Substitutions in a nanobody against a cadherin-like domain

The target is a cadherin-like domain-containing protein from Pseudomonadota, possibly just one domain of it.

Target sequence: MIPRTLSIDVTPVDDAFSDANEVLSTAEDTPLGGNVLTGTSSVDGAVNVTQFSVAGDLTVYNAGDTASIAGIGTLRIDANGDFSFIPTANYNGAVPVVTYTLSDGSSTDTSTLSIEVTPVDDAFSDANEV

Starting nanobody, numbered sequentially along the chain: EVQLVESGGGVVQPGGSLRLSCAASGFSISSYILYWYRQAAGIERELIASIFSFGDTFYVDSVKGRFTISRDNSENTMYLQMNSLRAEDTGLYYCAAGSYSSPIGYTPDDLDYWGQGTLVTVSS

All structures and binding outcomes here are computed predictions, with no experiment behind them.

What does Y106D, in the binder's CDR3, do to the strength of the complex? Nothing notable, by prediction. Tyr106 rests against the target's Thr26, Ala27 and Thr30, whereas the shorter aspartate only grazes the last two. The ring therefore seems dispensable. The starting sequence remains the working design.

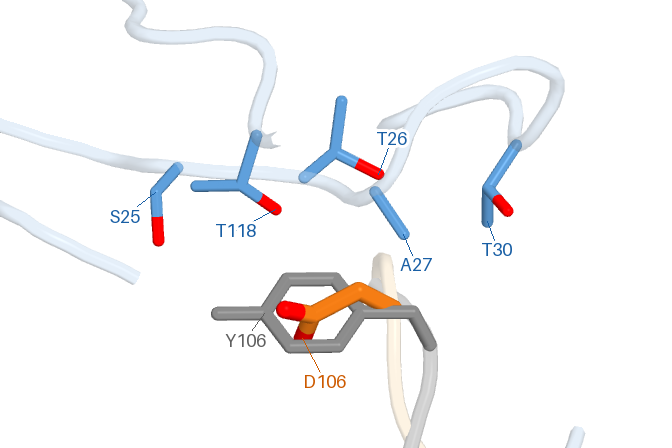
Y106D near target Thr26, Ala27 and Thr30, with the old side chain gray, the new one orange and target residues blue. Here and below, any dashes link polar atoms that lie close in one sampled model; some don't hold up in repeat predictions, and the text doesn't count them.

At your best estimate, does I33Q/F52Y/G105V strengthen, weaken or preserve binding? It weakens it greatly, by this estimate. The binder's Phe52, in CDR2, lies against target Pro31, Ser84 and Ile86. Ile33 in CDR1 skims target Gly33, and Gly105 in CDR3 has no lasting contact. The variant cannot be placed reliably on the target. A hydroxyl may be costly to bury on that largely nonpolar patch, though the other substitutions could also be responsible.

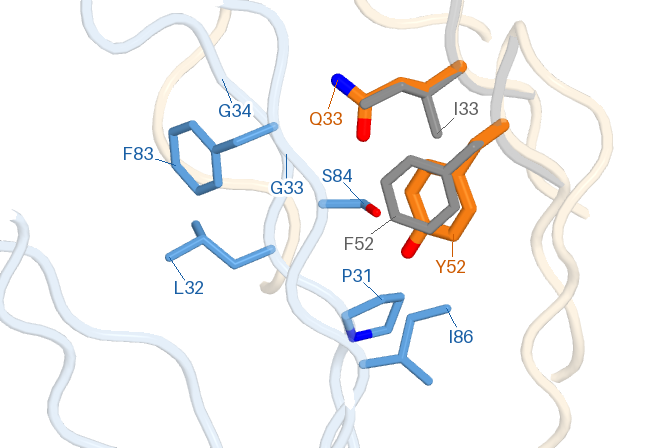
F52Y and I33Q overlaid on the earlier pose, near target Pro31, Gly33 and Ile86.

Does the S101D/S102K/Y106D variant bind less well than the working design? No, it is predicted to bind better, and it becomes the working design. In CDR3, Asp101 keeps the serine's backbone hydrogen bond to target Thr38, and Lys102 brushes target Gly33 and Gly34 as lightly as Ser102 does. Asp106 retains packing only with target Thr30. Since Y106D alone is neutral, the gain probably involves the other two substitutions, but the contacts do not explain it.

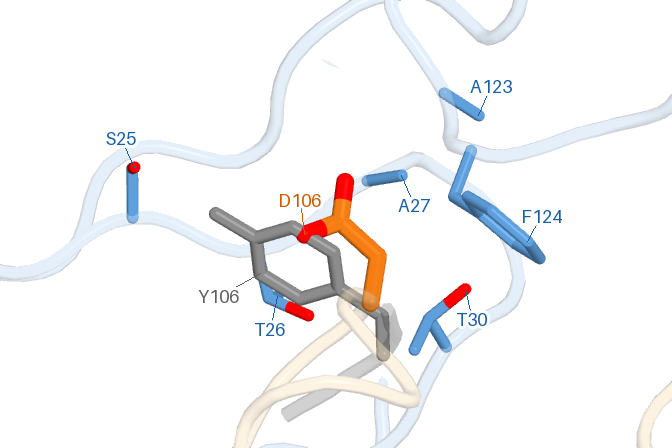
Y106D beside target Thr26, Ala27 and Thr30.

Is it true, as a colleague thinks, that F52Y/F58L/D101E binds more poorly? Yes, far more poorly in the prediction. In the working design, Phe52 covers target Pro31, Leu32, Ser84 and Ile86, while its CDR2 neighbor Phe58 meets target Asp29 and Pro31. The binder's Asp101 has its backbone bond to target Thr38. No dependable arrangement emerges for the variant. Aromatic rings stack well on proline, so altering both rings around Pro31 is a plausible cause.

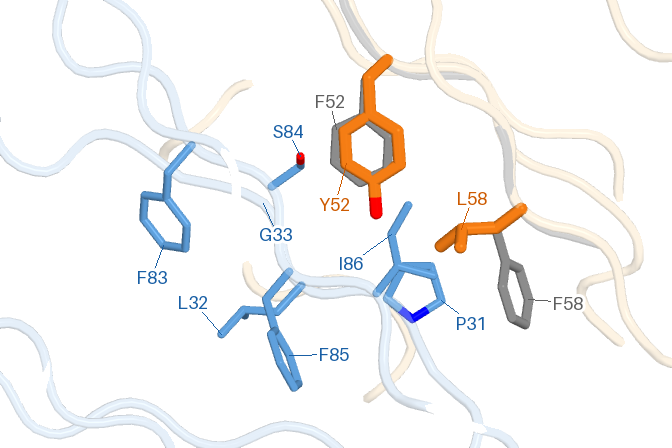
F52Y and F58L overlaid on the earlier pose, near target Pro31, Leu32 and Ile86.

What does F52K/F54M/Y100Q do to the complex? It sharply weakens predicted binding. Phe54 in CDR2 normally lies against target Arg76, Asp78 and Asp82. Tyr100 in CDR3 contacts target Gly34 and Asp82 and pairs its backbone with that of target Asn35. The variant has no trustworthy pose. It removes three broad rings and brings a charge to the nonpolar patch under Phe52, either of which might be damaging.

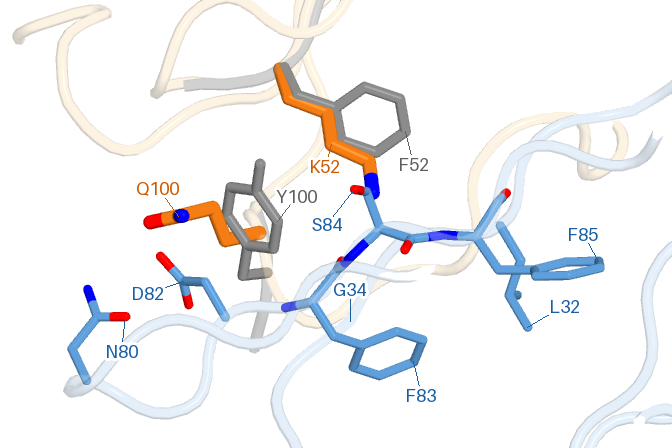
Y100Q and F52K overlaid on the earlier pose, near target Gly34, Asp82 and Ser84.

Would you expect F52N/F58Y/Y100V to strengthen, weaken or preserve binding? The estimate is a large weakening. The binder's two phenylalanines flank target Pro31 and its Tyr100 covers target Gly34, but with these replaced its position becomes uncertain. Asparagine is small and polar for the surface that Phe52 occupies, and valine lacks a tyrosine's reach. The milder F58Y cannot be judged separately.

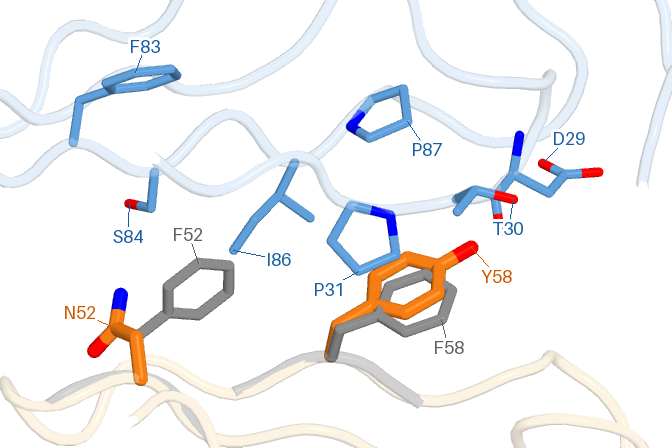
F52N and F58Y overlaid on the earlier pose, near target Asp29, Pro31 and Ile86.

Does S50L/Y100S/I104W bind less well than the working design? Yes, much less well, as modelled. Beforehand, Ser50 in CDR2 just reaches target Pro31, while the binder's Tyr100 and Ile104 form backbone hydrogen bonds with target Asn35 and Gly33, respectively. Afterward there is no convincing fit. Backbone pairing needs a close approach, which tryptophan might obstruct, and leucine might crowd Pro31. Serine also offers little of Tyr100's packing surface.

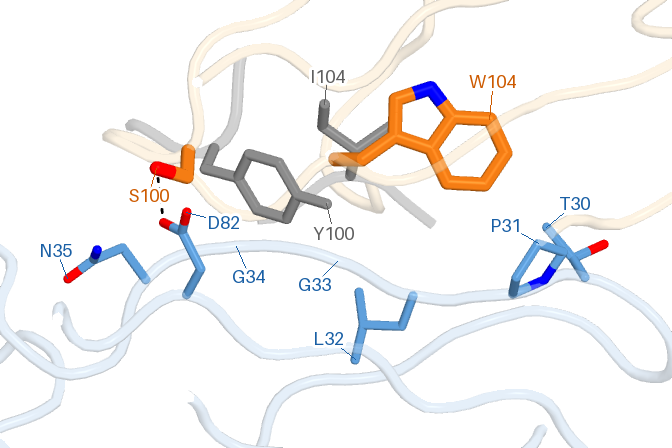
Y100S and I104W near target Gly33, Gly34 and Asn35.

A colleague suspects that D56L/Y100Q/G105Y binds more poorly; is that so? Yes, predicted binding is weaker. Leu56 in CDR2, like the aspartate, makes only glancing contacts. Gln100 sits against target Gly33 and Gly34 but loses the bond to Asn35 and the packing on Asp82. Where the binder's Gly105 merely skims the surface, Tyr105 forms backbone bonds with target Ser25 and Ala27 and leans on Leu32.

The whole binder shifts. Its Tyr35 gains contact with target Thr30 and Pro31, and its Phe52 with target Gly33. However, Phe54 leaves target Arg76, Phe58 leaves target Asp29, and Asp101 loses its bond to target Thr38. The new contacts apparently fail to repay those losses.

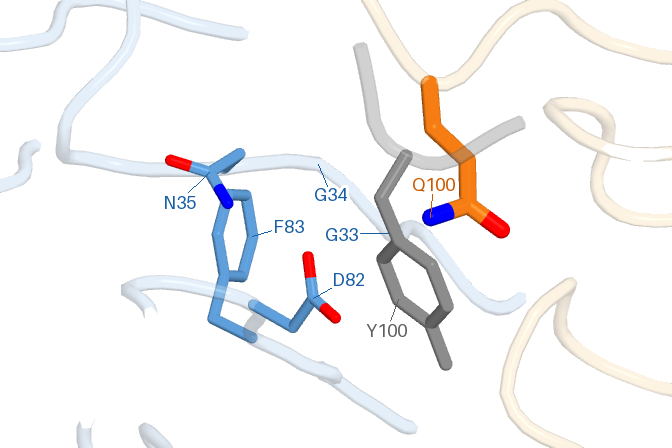
Y100Q near target Gly34, Asn35 and Asp82.

How does F52L/F54Y/F58W affect the strength of the complex? It is predicted to weaken it severely. The three CDR2 phenylalanines span the target from Asp29 and Pro31 across Ile86 to Arg76, and the variant finds no clear placement there. Each replacement is still hydrophobic or aromatic, which suggests that this surface is sensitive to shape as well as chemical class.

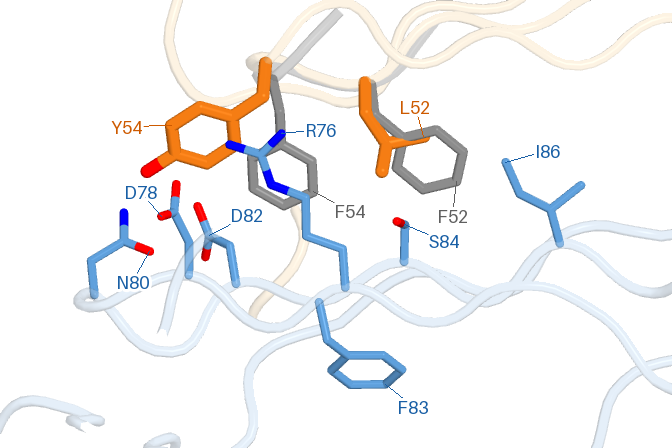
F54Y and F52L overlaid on the earlier pose, near target Arg76, Asp78 and Ile86.

What is your estimate for S50R/K102N/I104V: stronger, weaker or preserved binding? Far weaker, by this estimate. The binder's Ser50 and Lys102 touch the target only lightly, and Ile104 bonds through its backbone to target Gly33. The variant's contacts cannot be assigned with confidence. Valine should be able to make the same backbone bond, so a long, charged arginine beside target Pro31 is a likelier culprit, though it is not tested alone.

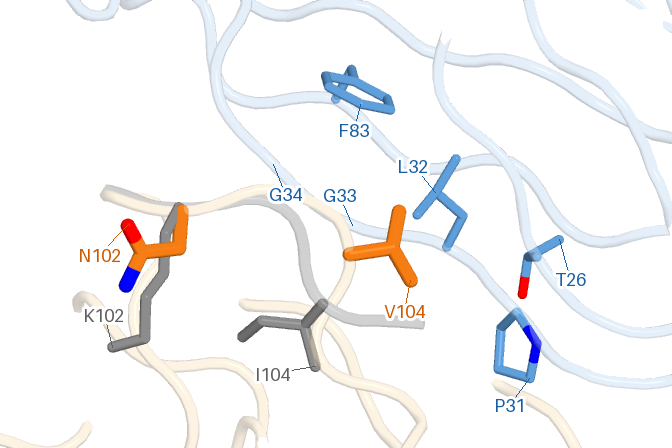
I104V and K102N overlaid on the earlier pose, near target Gly33 and Gly34.

Does F58R/P103T/G105F bind less well than the working design? Yes, computed binding falls steeply. The substitutions remove Phe58 from target Asp29 and Pro31, take CDR3's Pro103 off target Leu24, and add a ring where Gly105 passes close to target Thr26 and Leu32. No reliable pose results. Proline and glycine both have unusual backbone preferences, so a distorted loop may compound the lost packing.

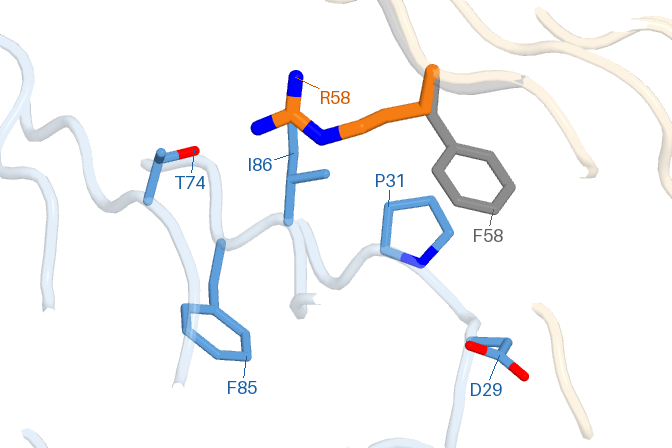
F58R overlaid on the earlier pose, near target Asp29, Pro31 and Ile86.

Is a colleague justified in thinking that D56I/G98A/I104V binds more poorly? No, it is predicted to bind more strongly, and it becomes the working design. Asp56 only grazes target Thr66, Arg76, Ser84 and Ile86, whereas Ile56 settles against Arg76 and Ile86, plausibly extending CDR2's nonpolar face. In CDR3, Val104 keeps the backbone bond to target Gly33, and Ala98, like the glycine, has no stable contact. The binder's Phe52 also gains packing on target Gly33, and its Asp106 on target Thr26. Ile56 offers the most visible explanation, but the credit cannot be divided.

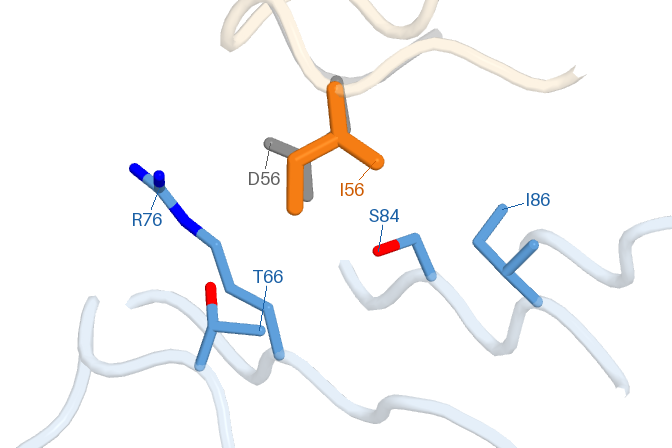
D56I among target Thr66, Arg76, Ser84 and Ile86.

What does I56Q/V104H/D106Q do to the strength of the complex? It weakens it, according to the prediction. Gln56 stays against target Ile86 but loses Arg76. His104 preserves the backbone bond to target Gly33, although the binder's Phe52 no longer packs there. Asp106, which in the working design hydrogen-bonds to target Ser25 and rests on Ser25 and Thr26, gives way to a glutamine that scarcely meets them. Several small losses seem to add up.

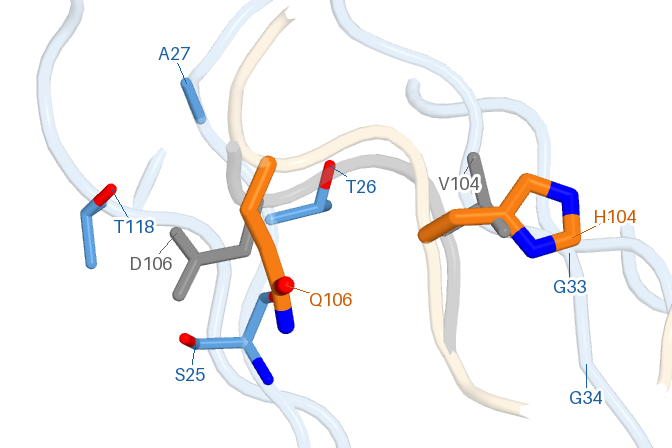
D106Q and V104H near target Ser25, Thr26 and Gly33.

Could you estimate whether F52M/F54Q/V104W strengthens, weakens or preserves binding? It weakens it greatly, by this estimate. The working design's Phe52 spans target Pro31, Leu32, Gly33, Ser84 and Ile86, and its Phe54 covers target Arg76, Asp78 and Ser84. The variant has no well-defined placement. Flexible chains probably replace these flat rings poorly, and tryptophan may again hinder backbone pairing with target Gly33.

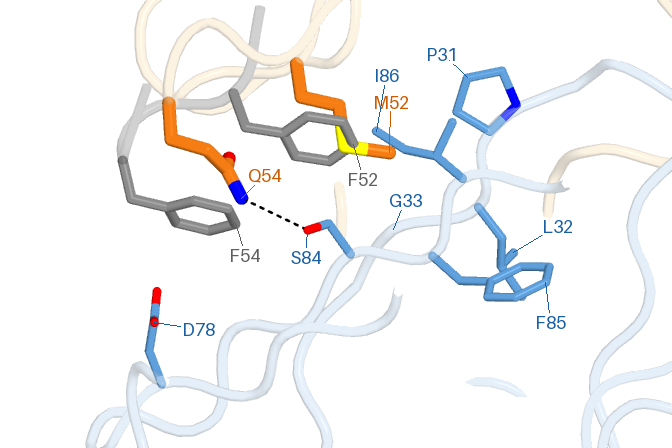
F52M and F54Q near target Pro31, Asp78, Ser84 and Ile86.

Does F58G/Y100F/V104I bind less well than the working design? Yes, far less well in the model. Glycine deletes the ring lying on target Asp29, Pro31 and Ile86, and Phe100 drops the hydroxyl from the ring beside target Gly34 and Asp82. The resulting pose is too uncertain to read. Isoleucine at binder position 104 supports the Gly33 bond in earlier designs, so F58G is the leading suspect, without clearing Y100F.

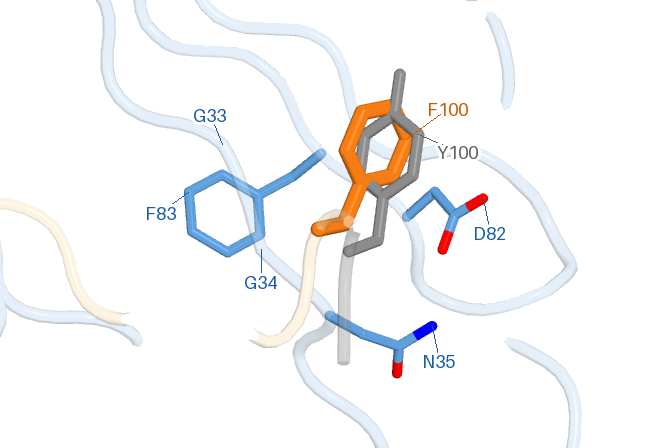
Y100F overlaid on the earlier pose, near target Gly34, Asn35 and Asp82.

Would you agree with a colleague that I33N/S50I/P103G binds more poorly? Yes, the predicted loss is large. In the working design, Ile33 rests on target Gly33, Pro103 rests on target Leu24, and Ser50 brushes target Pro31. The variant yields no credible complex. It replaces two nonpolar contact residues and may loosen CDR3. Like the other Ser50 variants, it also adds bulk where there may be little room.

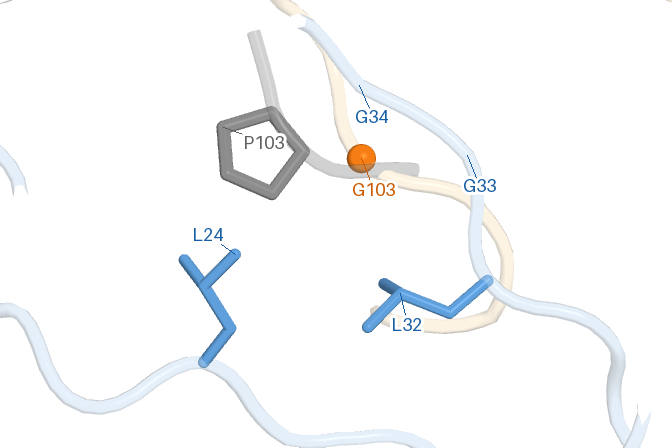
P103G overlaid on the earlier pose, near target Leu24 and Leu32.

What does P108L/D110A/L111I do to the complex? It strengthens predicted binding, and all three substitutions enter the working design. None of these CDR3 positions holds a steady contact with the target before or after, so contacts do not explain the gain. An effect on the loop's shape is one possibility.

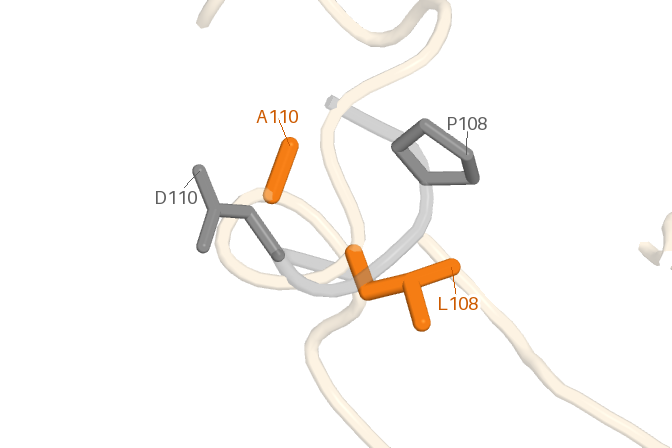
P108L and D110A, with no target residue close enough to draw.

At your best estimate, does T107N strengthen, weaken or preserve binding? It strengthens it, by this estimate, and is carried forward. As a lone substitution it earns the credit, yet neither threonine nor asparagine at this CDR3 position engages the target consistently. The benefit may be indirect, perhaps through the positioning of the binder's neighboring Asp106.

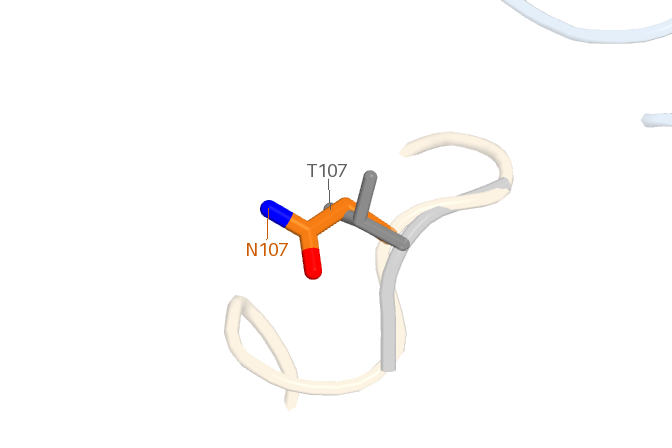
T107N, with no target residue near enough to show.

The best design overall carries D56I/G98A/S101D/S102K/I104V/Y106D/T107N/P108L/D110A/L111I. It is predicted to bind far better than the starting nanobody, and its interface is modelled with confidence.

Final sequence: EVQLVESGGGVVQPGGSLRLSCAASGFSISSYILYWYRQAAGIERELIASIFSFGITFYVDSVKGRFTISRDNSENTMYLQMNSLRAEDTGLYYCAAASYDKPVGDNLDAIDYWGQGTLVTVSS

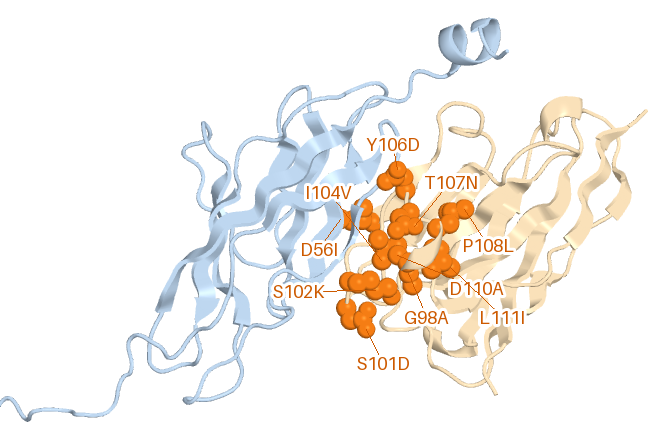
The final complex, with the target pale blue, the binder pale orange and side chains that differ from the start as orange spheres.

The predictions favor a nonpolar, ring-rich CDR2. The binder's Phe52 and Phe58 share target Pro31 and Ile86, with framework Leu47 also against Pro31. Its Phe54 covers target Arg76, Asp78 and Ser84, and an isoleucine at binder position 56 bridges target Arg76 and Ile86. In CDR1, Ile33 adds nonpolar contact with target Gly33.

In CDR3, they favor close backbone pairing, with Tyr100 bonded to target Asn35 and a branched aliphatic residue, valine or isoleucine, at position 104 bonded to target Gly33. Pro103 packs against target Leu24, and a short aspartate suffices at position 106 beside target Thr26 and Ala27. Binder positions 107 to 111 offer predicted gains without direct contact.

The predictions argue against replacing the three CDR2 phenylalanines or the binder's Ile33, Tyr100 or Pro103, enlarging its Ser50 or Gly105, or putting an aromatic ring at its position 104. Each of these warnings comes from variants with several substitutions, so the cost of any one alone remains an inference.